Changing a minibinder against a GNAT family protein

The target is a GNAT family protein from Leuconostoc falkenbergense.

Target sequence: MSICTADWFANLVGKHNRLRETDDILILAIFDKNHNHIGMIDVATLARTNMAWGELGYFIHNQLWRQGFAFEALSALMPYLAGNAGFHRIEAHVALENYASQNLLKKLGFSFETVRKGFMFENNKWTDKAVFYRNLN

Starting binder sequence: SLSRAELEDLLESVEDFISGVLSAIFANVDDEDVIEEIKEAVEEALEEVERLEDSELVREMIDLLRDAIAYVDRRIGLIRRKRRR

A model of the two together, with the target as the first chain:
């Protein structure tokens, strides 16, 4: 089934999730049926001028991985990013050893671009990141 | 040394803690001081879990806490990036 509308995504958010959107960030908070936060997805605007460029970040609990919800939520997000949110290029920056995230991104149509050495400060050190991207339109 | 049942209870406690972390981040997305306090709390939890004897459940807890710290660091970086503008 092809899901290509902002209305479908908004209905998904309205039942089990919360959306917060400003000019600089879109945040989707994911809850289980007991109202526990079990995931967070965000897209931060990197540039709006002639680049329409965003950075995808997420925290996804293992239960969401096992249920396939991460793939469904992120798949539904992509048309919203291209349409209502007005992005062309989305990047994700993933730890080299995080094979689950890299595989999820590939399933979502992201392409590996490069490794950025010492790119992000995490756990009191500068870490390498695999750069994945998707051009939405 | 913790039993399997005790490790499963601890994992549930870590998951509940992470749920609280996500809620606090969502409520305070632009408050760097609050987000820094959240980071410290997650780091303390990670240090406690890292002292446990290695097992599949302990590694799962460590992975969750490290992923949470990375997400918190992303939030801090985004807040600081916005302030440069």

All structures and binding effects described here are predicted by computation, not measured at the bench.

Given F26V and I69L in the binder, the model expects weaker binding than for the starting sequence, which remains the working design. Phe26, on the binder's first helix, spans target Ile27, Ala29, His37 and Met40, whereas the smaller valine reaches only the last two. Leu69, on the third helix, makes fuller contact with target Asn123. Losing the ring's reach plausibly outweighs that gain, though the changes are not tested separately.

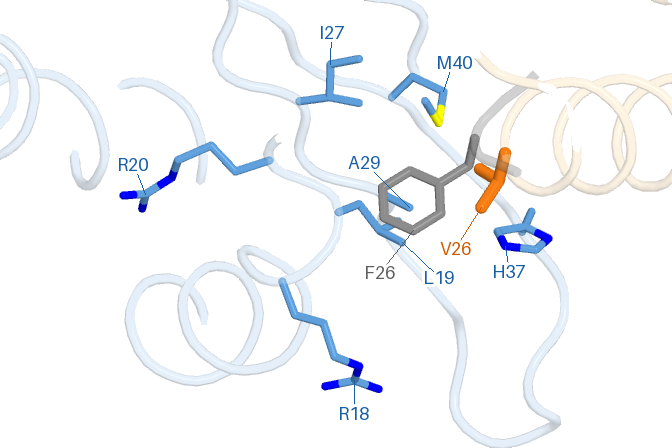
F26V near target Ile27, Ala29, His37 and Met40, with the old side chain gray, the new one orange and target residues blue. Dashes in these pictures mark polar contacts in a single prediction; the text follows the consensus of the predictions, so the two can differ.

With L78N and R81M engineered into the third helix, the binder is predicted to be a looser partner, so neither is kept. Asn78 still meets target Ala44. Met81 rests against target Leu46 but cannot form the salt bridge that arginine makes with target Glu55, and binder Arg74 loses touch with target Gly57. The missing charge pair is a likely cost.

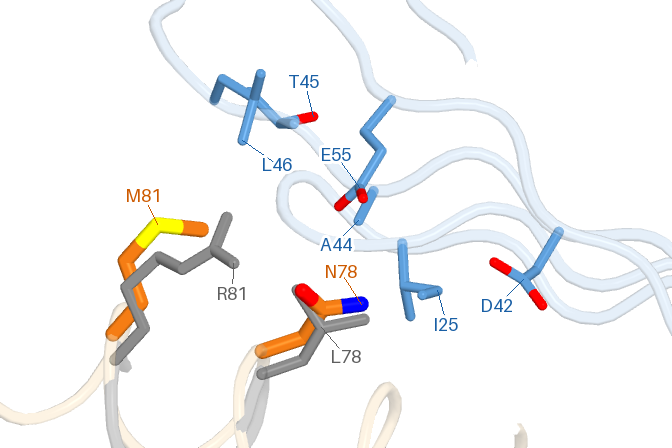
L78N and R81M near target Ala44, Leu46 and Glu55.

The candidate carrying A45V and Y71S is computed to bind far less strongly than the working design, and is dropped. Position 45, on the second helix, has no lasting contact with the target as either residue. Tyr71, on the third, lies against target Met40, Asp42, Tyr58 and Phe59 and hydrogen-bonds to Asp42. Serine only grazes Met40 and Phe59, so removing the ring probably leaves a gap that small gains nearby cannot offset.

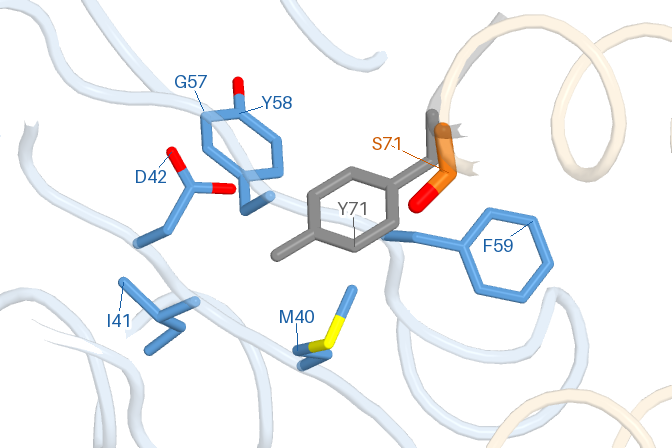
Y71S near target Met40, Asp42, Tyr58 and Phe59.

In the predictions, S23Y appears to compromise binding, and serine stays. On the first helix, Ser23 hydrogen-bonds to target His37 through both its backbone and its side chain. Tyrosine keeps the backbone bond, leans on target Phe31 and His37, and bonds to the backbone of target His35. More contact need not be better: the short serine's own bond to His37 may matter more.

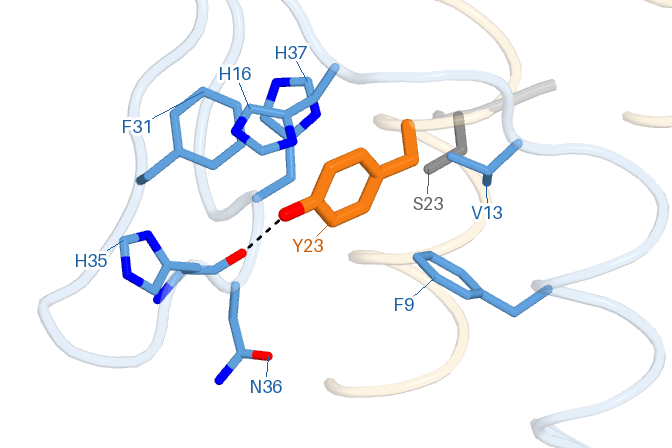
S23Y near target Phe31, His35 and His37.

Given Y71I alone, the model expects greatly diminished binding, and the change is rejected. The binder cannot be placed on the target reliably, so there are no new contacts to read. Together with the serine result, this suggests that the site needs tyrosine's broad ring, its hydroxyl for target Asp42, or both. A hydrophobic side chain is not enough.

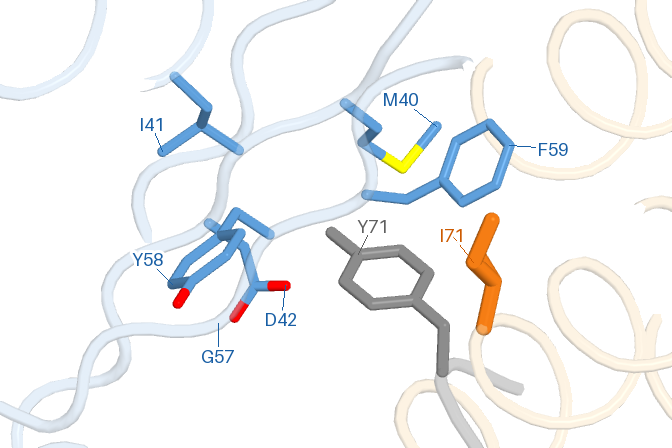
Y71I near target Met40, Asp42, Tyr58 and Phe59.

If R74E and L78Q are introduced, the target is predicted to find the binder a much looser partner, and the working design stands. No trustworthy bound arrangement emerges. Binder Arg74 normally forms salt bridges with target Asp42 and Glu55, so glutamate would face two like charges. Repulsion is the likely explanation, although replacing Leu78 beside target Ala44 may contribute.

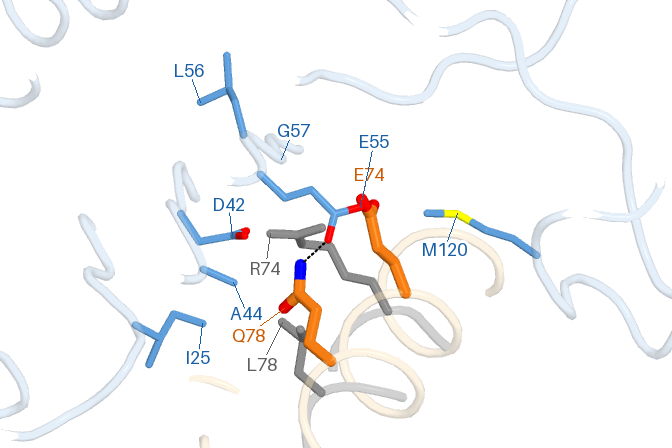
R74E and L78Q near target Asp42, Ala44 and Glu55.

The L22Y and D73N candidate is modelled as binding far less strongly and is discarded, again with its position on the target uncertain. Leu22, on the first helix, nestles against target His37, Ile38, Gly39, Met40 and Phe59, while binder Asp73 only skims the target around Glu122. A tyrosine too large for leucine's place is the more natural suspect.

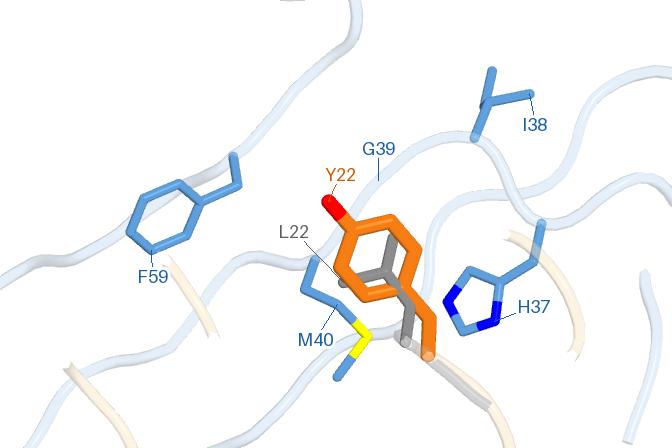
L22Y near target His37, Ile38, Gly39, Met40 and Phe59.

By the calculations, L22I with K82R appears to weaken binding, and the pair is set aside. Ile22 touches the same target residues as leucine, though its branching near the backbone may fit them differently. Late in the third helix, Lys82 has a salt bridge with target Asp24; arginine loses it and merely brushes target Ile25. Either change could be responsible.

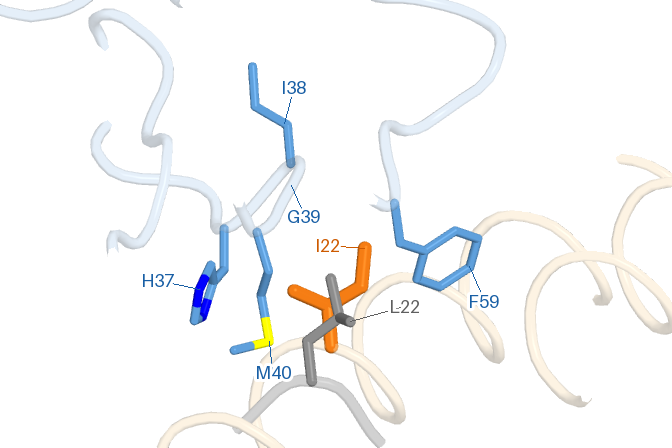
L22I near target His37, Gly39, Met40 and Phe59.

Given A68L and R75M, the model expects improved binding, and this candidate becomes the working design. Both third-helix positions previously make only glancing contact. Leu68 now settles against target Phe59, a good hydrophobic match, and Met75 lies against target Asp42. Binder Phe26 also reaches target His16, while binder Tyr71 and Leu78 lose some packing. Better filling of the interface may explain the gain, but the credit cannot be divided.

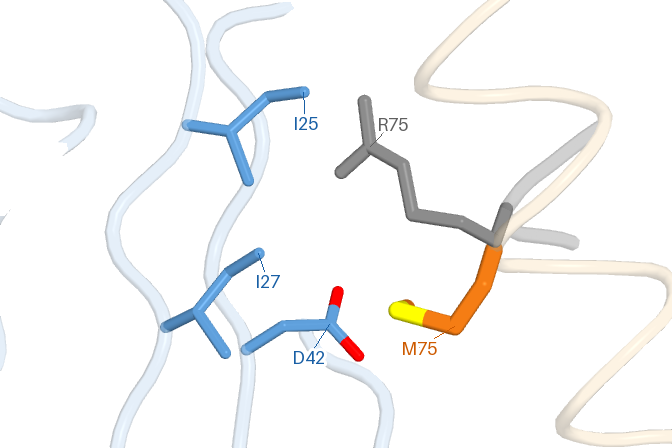
R75M near target Ile25, Ile27 and Asp42.

With L22I and S23N built in, the binder is predicted to hold the target more loosely, so both are left behind. Ile22 no longer touches target Ile38. Asn23 bonds to target His37 through its side chain, but the backbone bond disappears. Even modest changes seem to disturb the first helix's fit along this stretch.

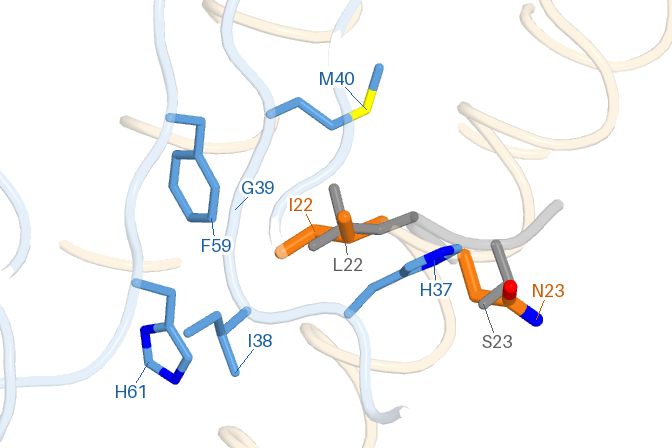
L22I and S23N near target His37, Ile38 and Gly39.

The D30M candidate is computed to bind about as strongly as the working design, and is not adopted. In the loop after the first helix, Asp30 grazes target Arg18 and Leu19, and methionine grazes target Asp23 instead. Neither engages firmly, which fits a peripheral position.

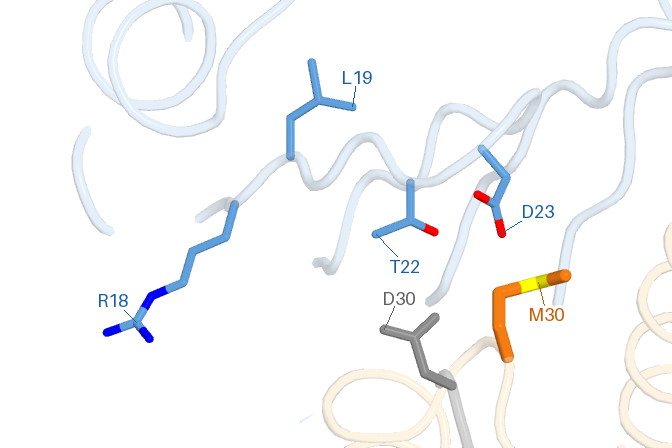
D30M near target Arg18, Leu19 and Asp23.

In the predictions, L64D with K82R appears to boost binding, and both enter the working design. On the third helix, Leu64 rests against target His61, whereas aspartate meets target Asn62 and hydrogen-bonds to it. Arg82 only brushes target Leu19, which lysine contacts more fully, and binder Leu22 gains a backbone bond to target His37. The new polar pairing at 64 is an appealing explanation, though it is not tested alone.

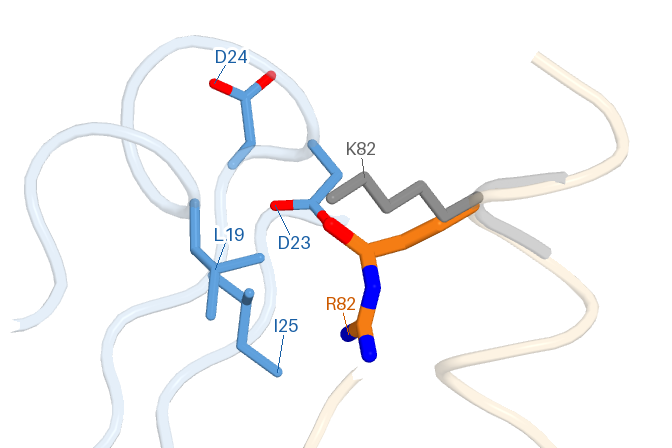
K82R near target Leu19, Asp24 and Ile25.

Given L22Y and L68G, the model expects sharply diminished binding, and neither is carried forward. Tyr22 keeps leucine's neighbors but trades the backbone bond with target His37 for a bond to the backbone of target His61. Gly68 all but loses target Phe59, and glycine also tends to destabilize helices. Both changes may hurt, and tyrosine at 22 has now fared badly in two different pairings.

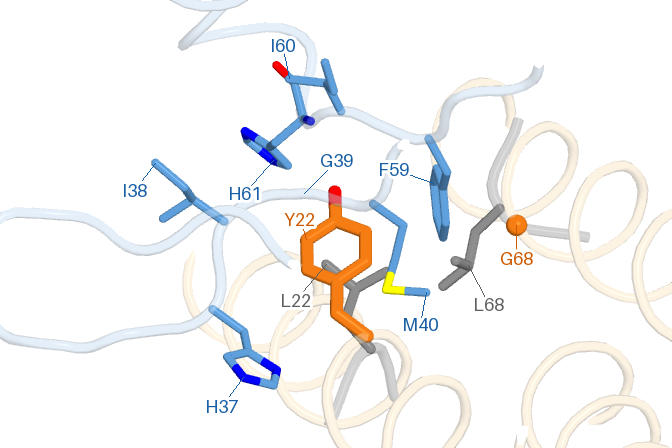
L22Y and L68G near target His37, Met40, Phe59 and His61.

If E15T and S19Q are placed in the first helix, the target is predicted to find an essentially unchanged partner, and the working design stays. Thr15 still touches target His61 but lacks glutamate's salt bridge to target Arg66. Gln19 exchanges serine's bond to the backbone of target His37 for contact with target Asn36. Binder Asp64 gains hydrogen bonds to target His61 and Asn62, which may balance these losses.

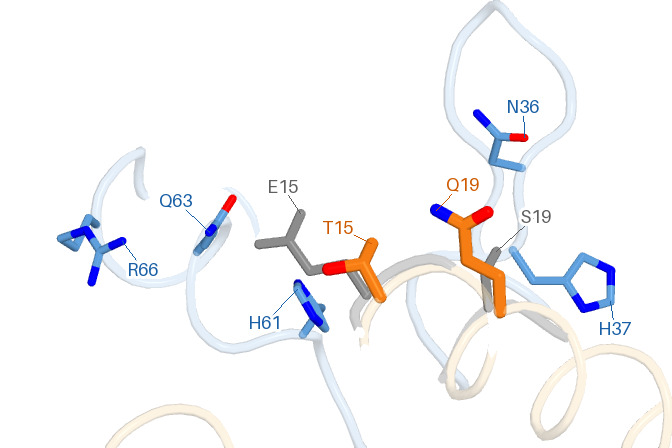
E15T and S19Q near target Asn36, His37, His61 and Arg66.

The candidate with F26I and L78Y is modelled as binding far less strongly, and is dropped. Ile26 retains target His16 and Met40 but gives up Lys15, Ile27, Ala29 and His37, and neighboring binder residues lose contacts too. Tyr78 adds target Asp24 to its contact with target Ile25. As with valine, a branched aliphatic residue at 26 seems unable to cover the surface that phenylalanine does.

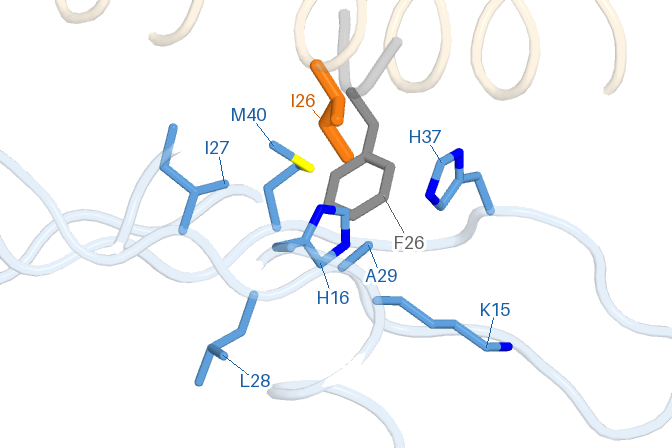
F26I and L78Y, shown at position 26 near target His16, Ile27, Ala29, His37 and Met40.

By the calculations, R84A appears to strengthen binding, and it joins the working design. Neither arginine nor alanine at this position near the end of the third helix has a persistent contact with the target, so the contacts do not explain the result. Less crowding of positive charge in the binder's tail is one possibility.

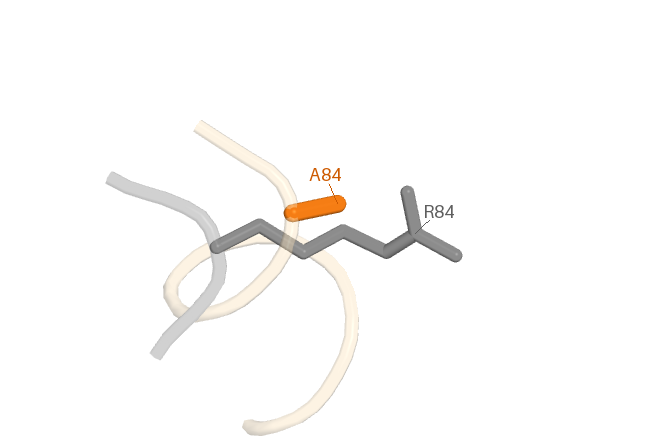
R84A, with no target residue close enough to be drawn.

Given L78M and R81D, the model expects much weaker binding, and the pair is rejected. Met78 keeps target Ile25 and adds target Asp42, but Asp81 loses the salt bridge to target Glu55 and finds no replacement. This echoes the methionine at 81, with the larger loss perhaps reflecting a negative charge near an acidic patch. Position 78 changes in both cases, so that reading remains an inference.

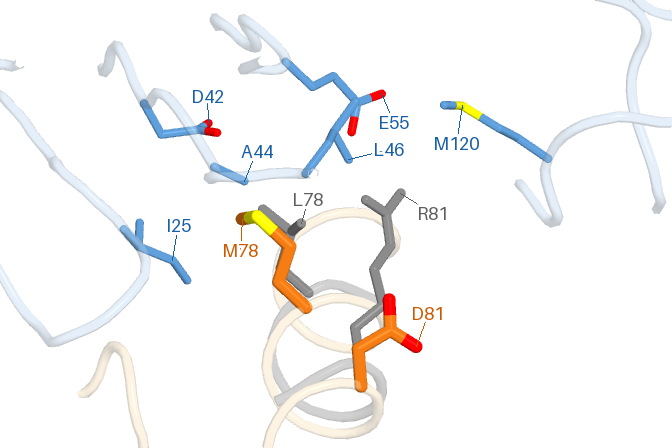
L78M and R81D near target Ile25, Asp42 and Glu55.

With L68D and D73E engineered in, the binder is predicted to be a far looser partner, and neither is retained. Glu73 preserves aspartate's contacts with target Glu122 and Asn123. Asp68 still touches target Phe59, but pressing a charge against an aromatic face is probably costly. Further away, binder Phe26 loses target His37, and binder Glu60 loses its salt bridge to target Arg66.

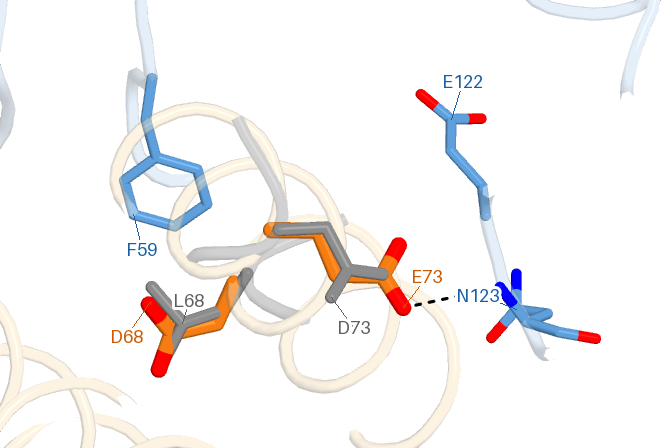
D73E and L68D near target Phe59, Glu122 and Asn123.

The I25W candidate is computed to bind less strongly than the working design, and isoleucine stays. Both side chains meet target Met40 from the first helix. With tryptophan, binder Tyr71 gains target Gly57, but binder Ser23 loses a hydrogen bond to target His37 and binder Arg81 its bridge to target Glu55. The bulky ring may shift how the whole binder sits.

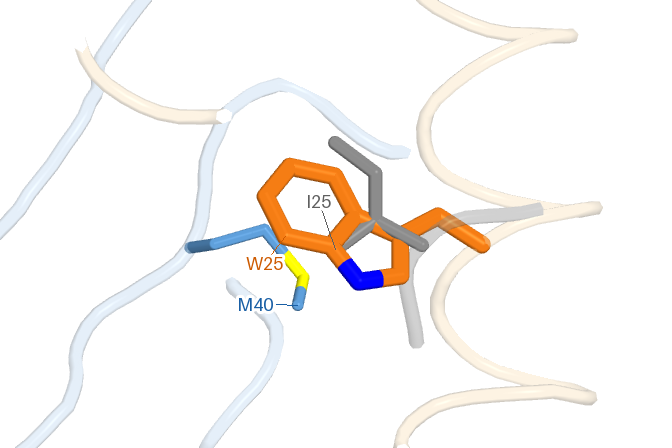
I25W beside target Met40.

The best design overall carries L64D, A68L, R75M, K82R and R84A. It is predicted to bind far better than the starting design, with a confidently modelled interface.

Final binder sequence: SLSRAELEDLLESVEDFISGVLSAIFANVDDEDVIEEIKEAVEEALEEVERLEDSELVREMIDDLRDLIAYVDRMIGLIRRRRAR

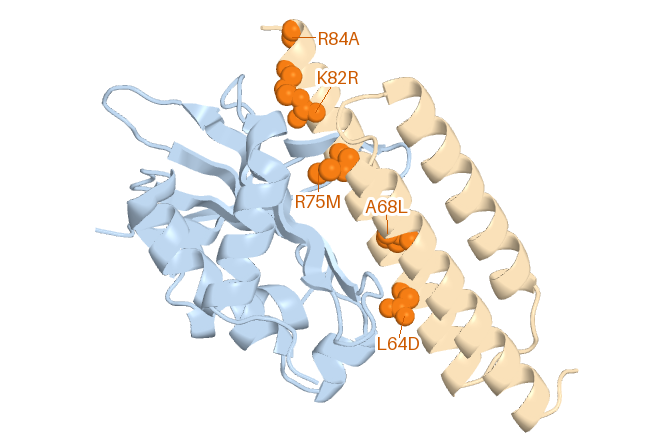
The whole final complex, with the target pale blue, the binder pale orange and side chains that differ from the start as orange spheres.

The predictions favor a binder that covers the target's strand surface around Met40 and Phe59 with well-fitted side chains from its first and third helices. That means leucine at 22, phenylalanine at 26, leucine at 68 and tyrosine at 71, whose hydroxyl can bond to target Asp42. Isoleucine suits 25, and methionine at 75 accompanies Leu68 in the favored design. Around this core, the predictions favor a small serine at 23 for target His37, aspartate at 64 for target Asn62, and arginines at 74 and 81 for the acidic patch of target Asp42 and Glu55. Alanine is preferred to arginine at 84, while 15, 19 and 30 appear more forgiving.

They disfavor removing the rings at 26 and 71, adding bulk at 22, 23 or 25, swapping Leu22 for isoleucine, putting glycine or aspartate against target Phe59 from position 68, and giving up the positive charges at 74 and 81. The evidence is most direct at 23, 25, 71 and 84, where single changes isolate the predicted effect; most other preferences are inferred from changes made in pairs.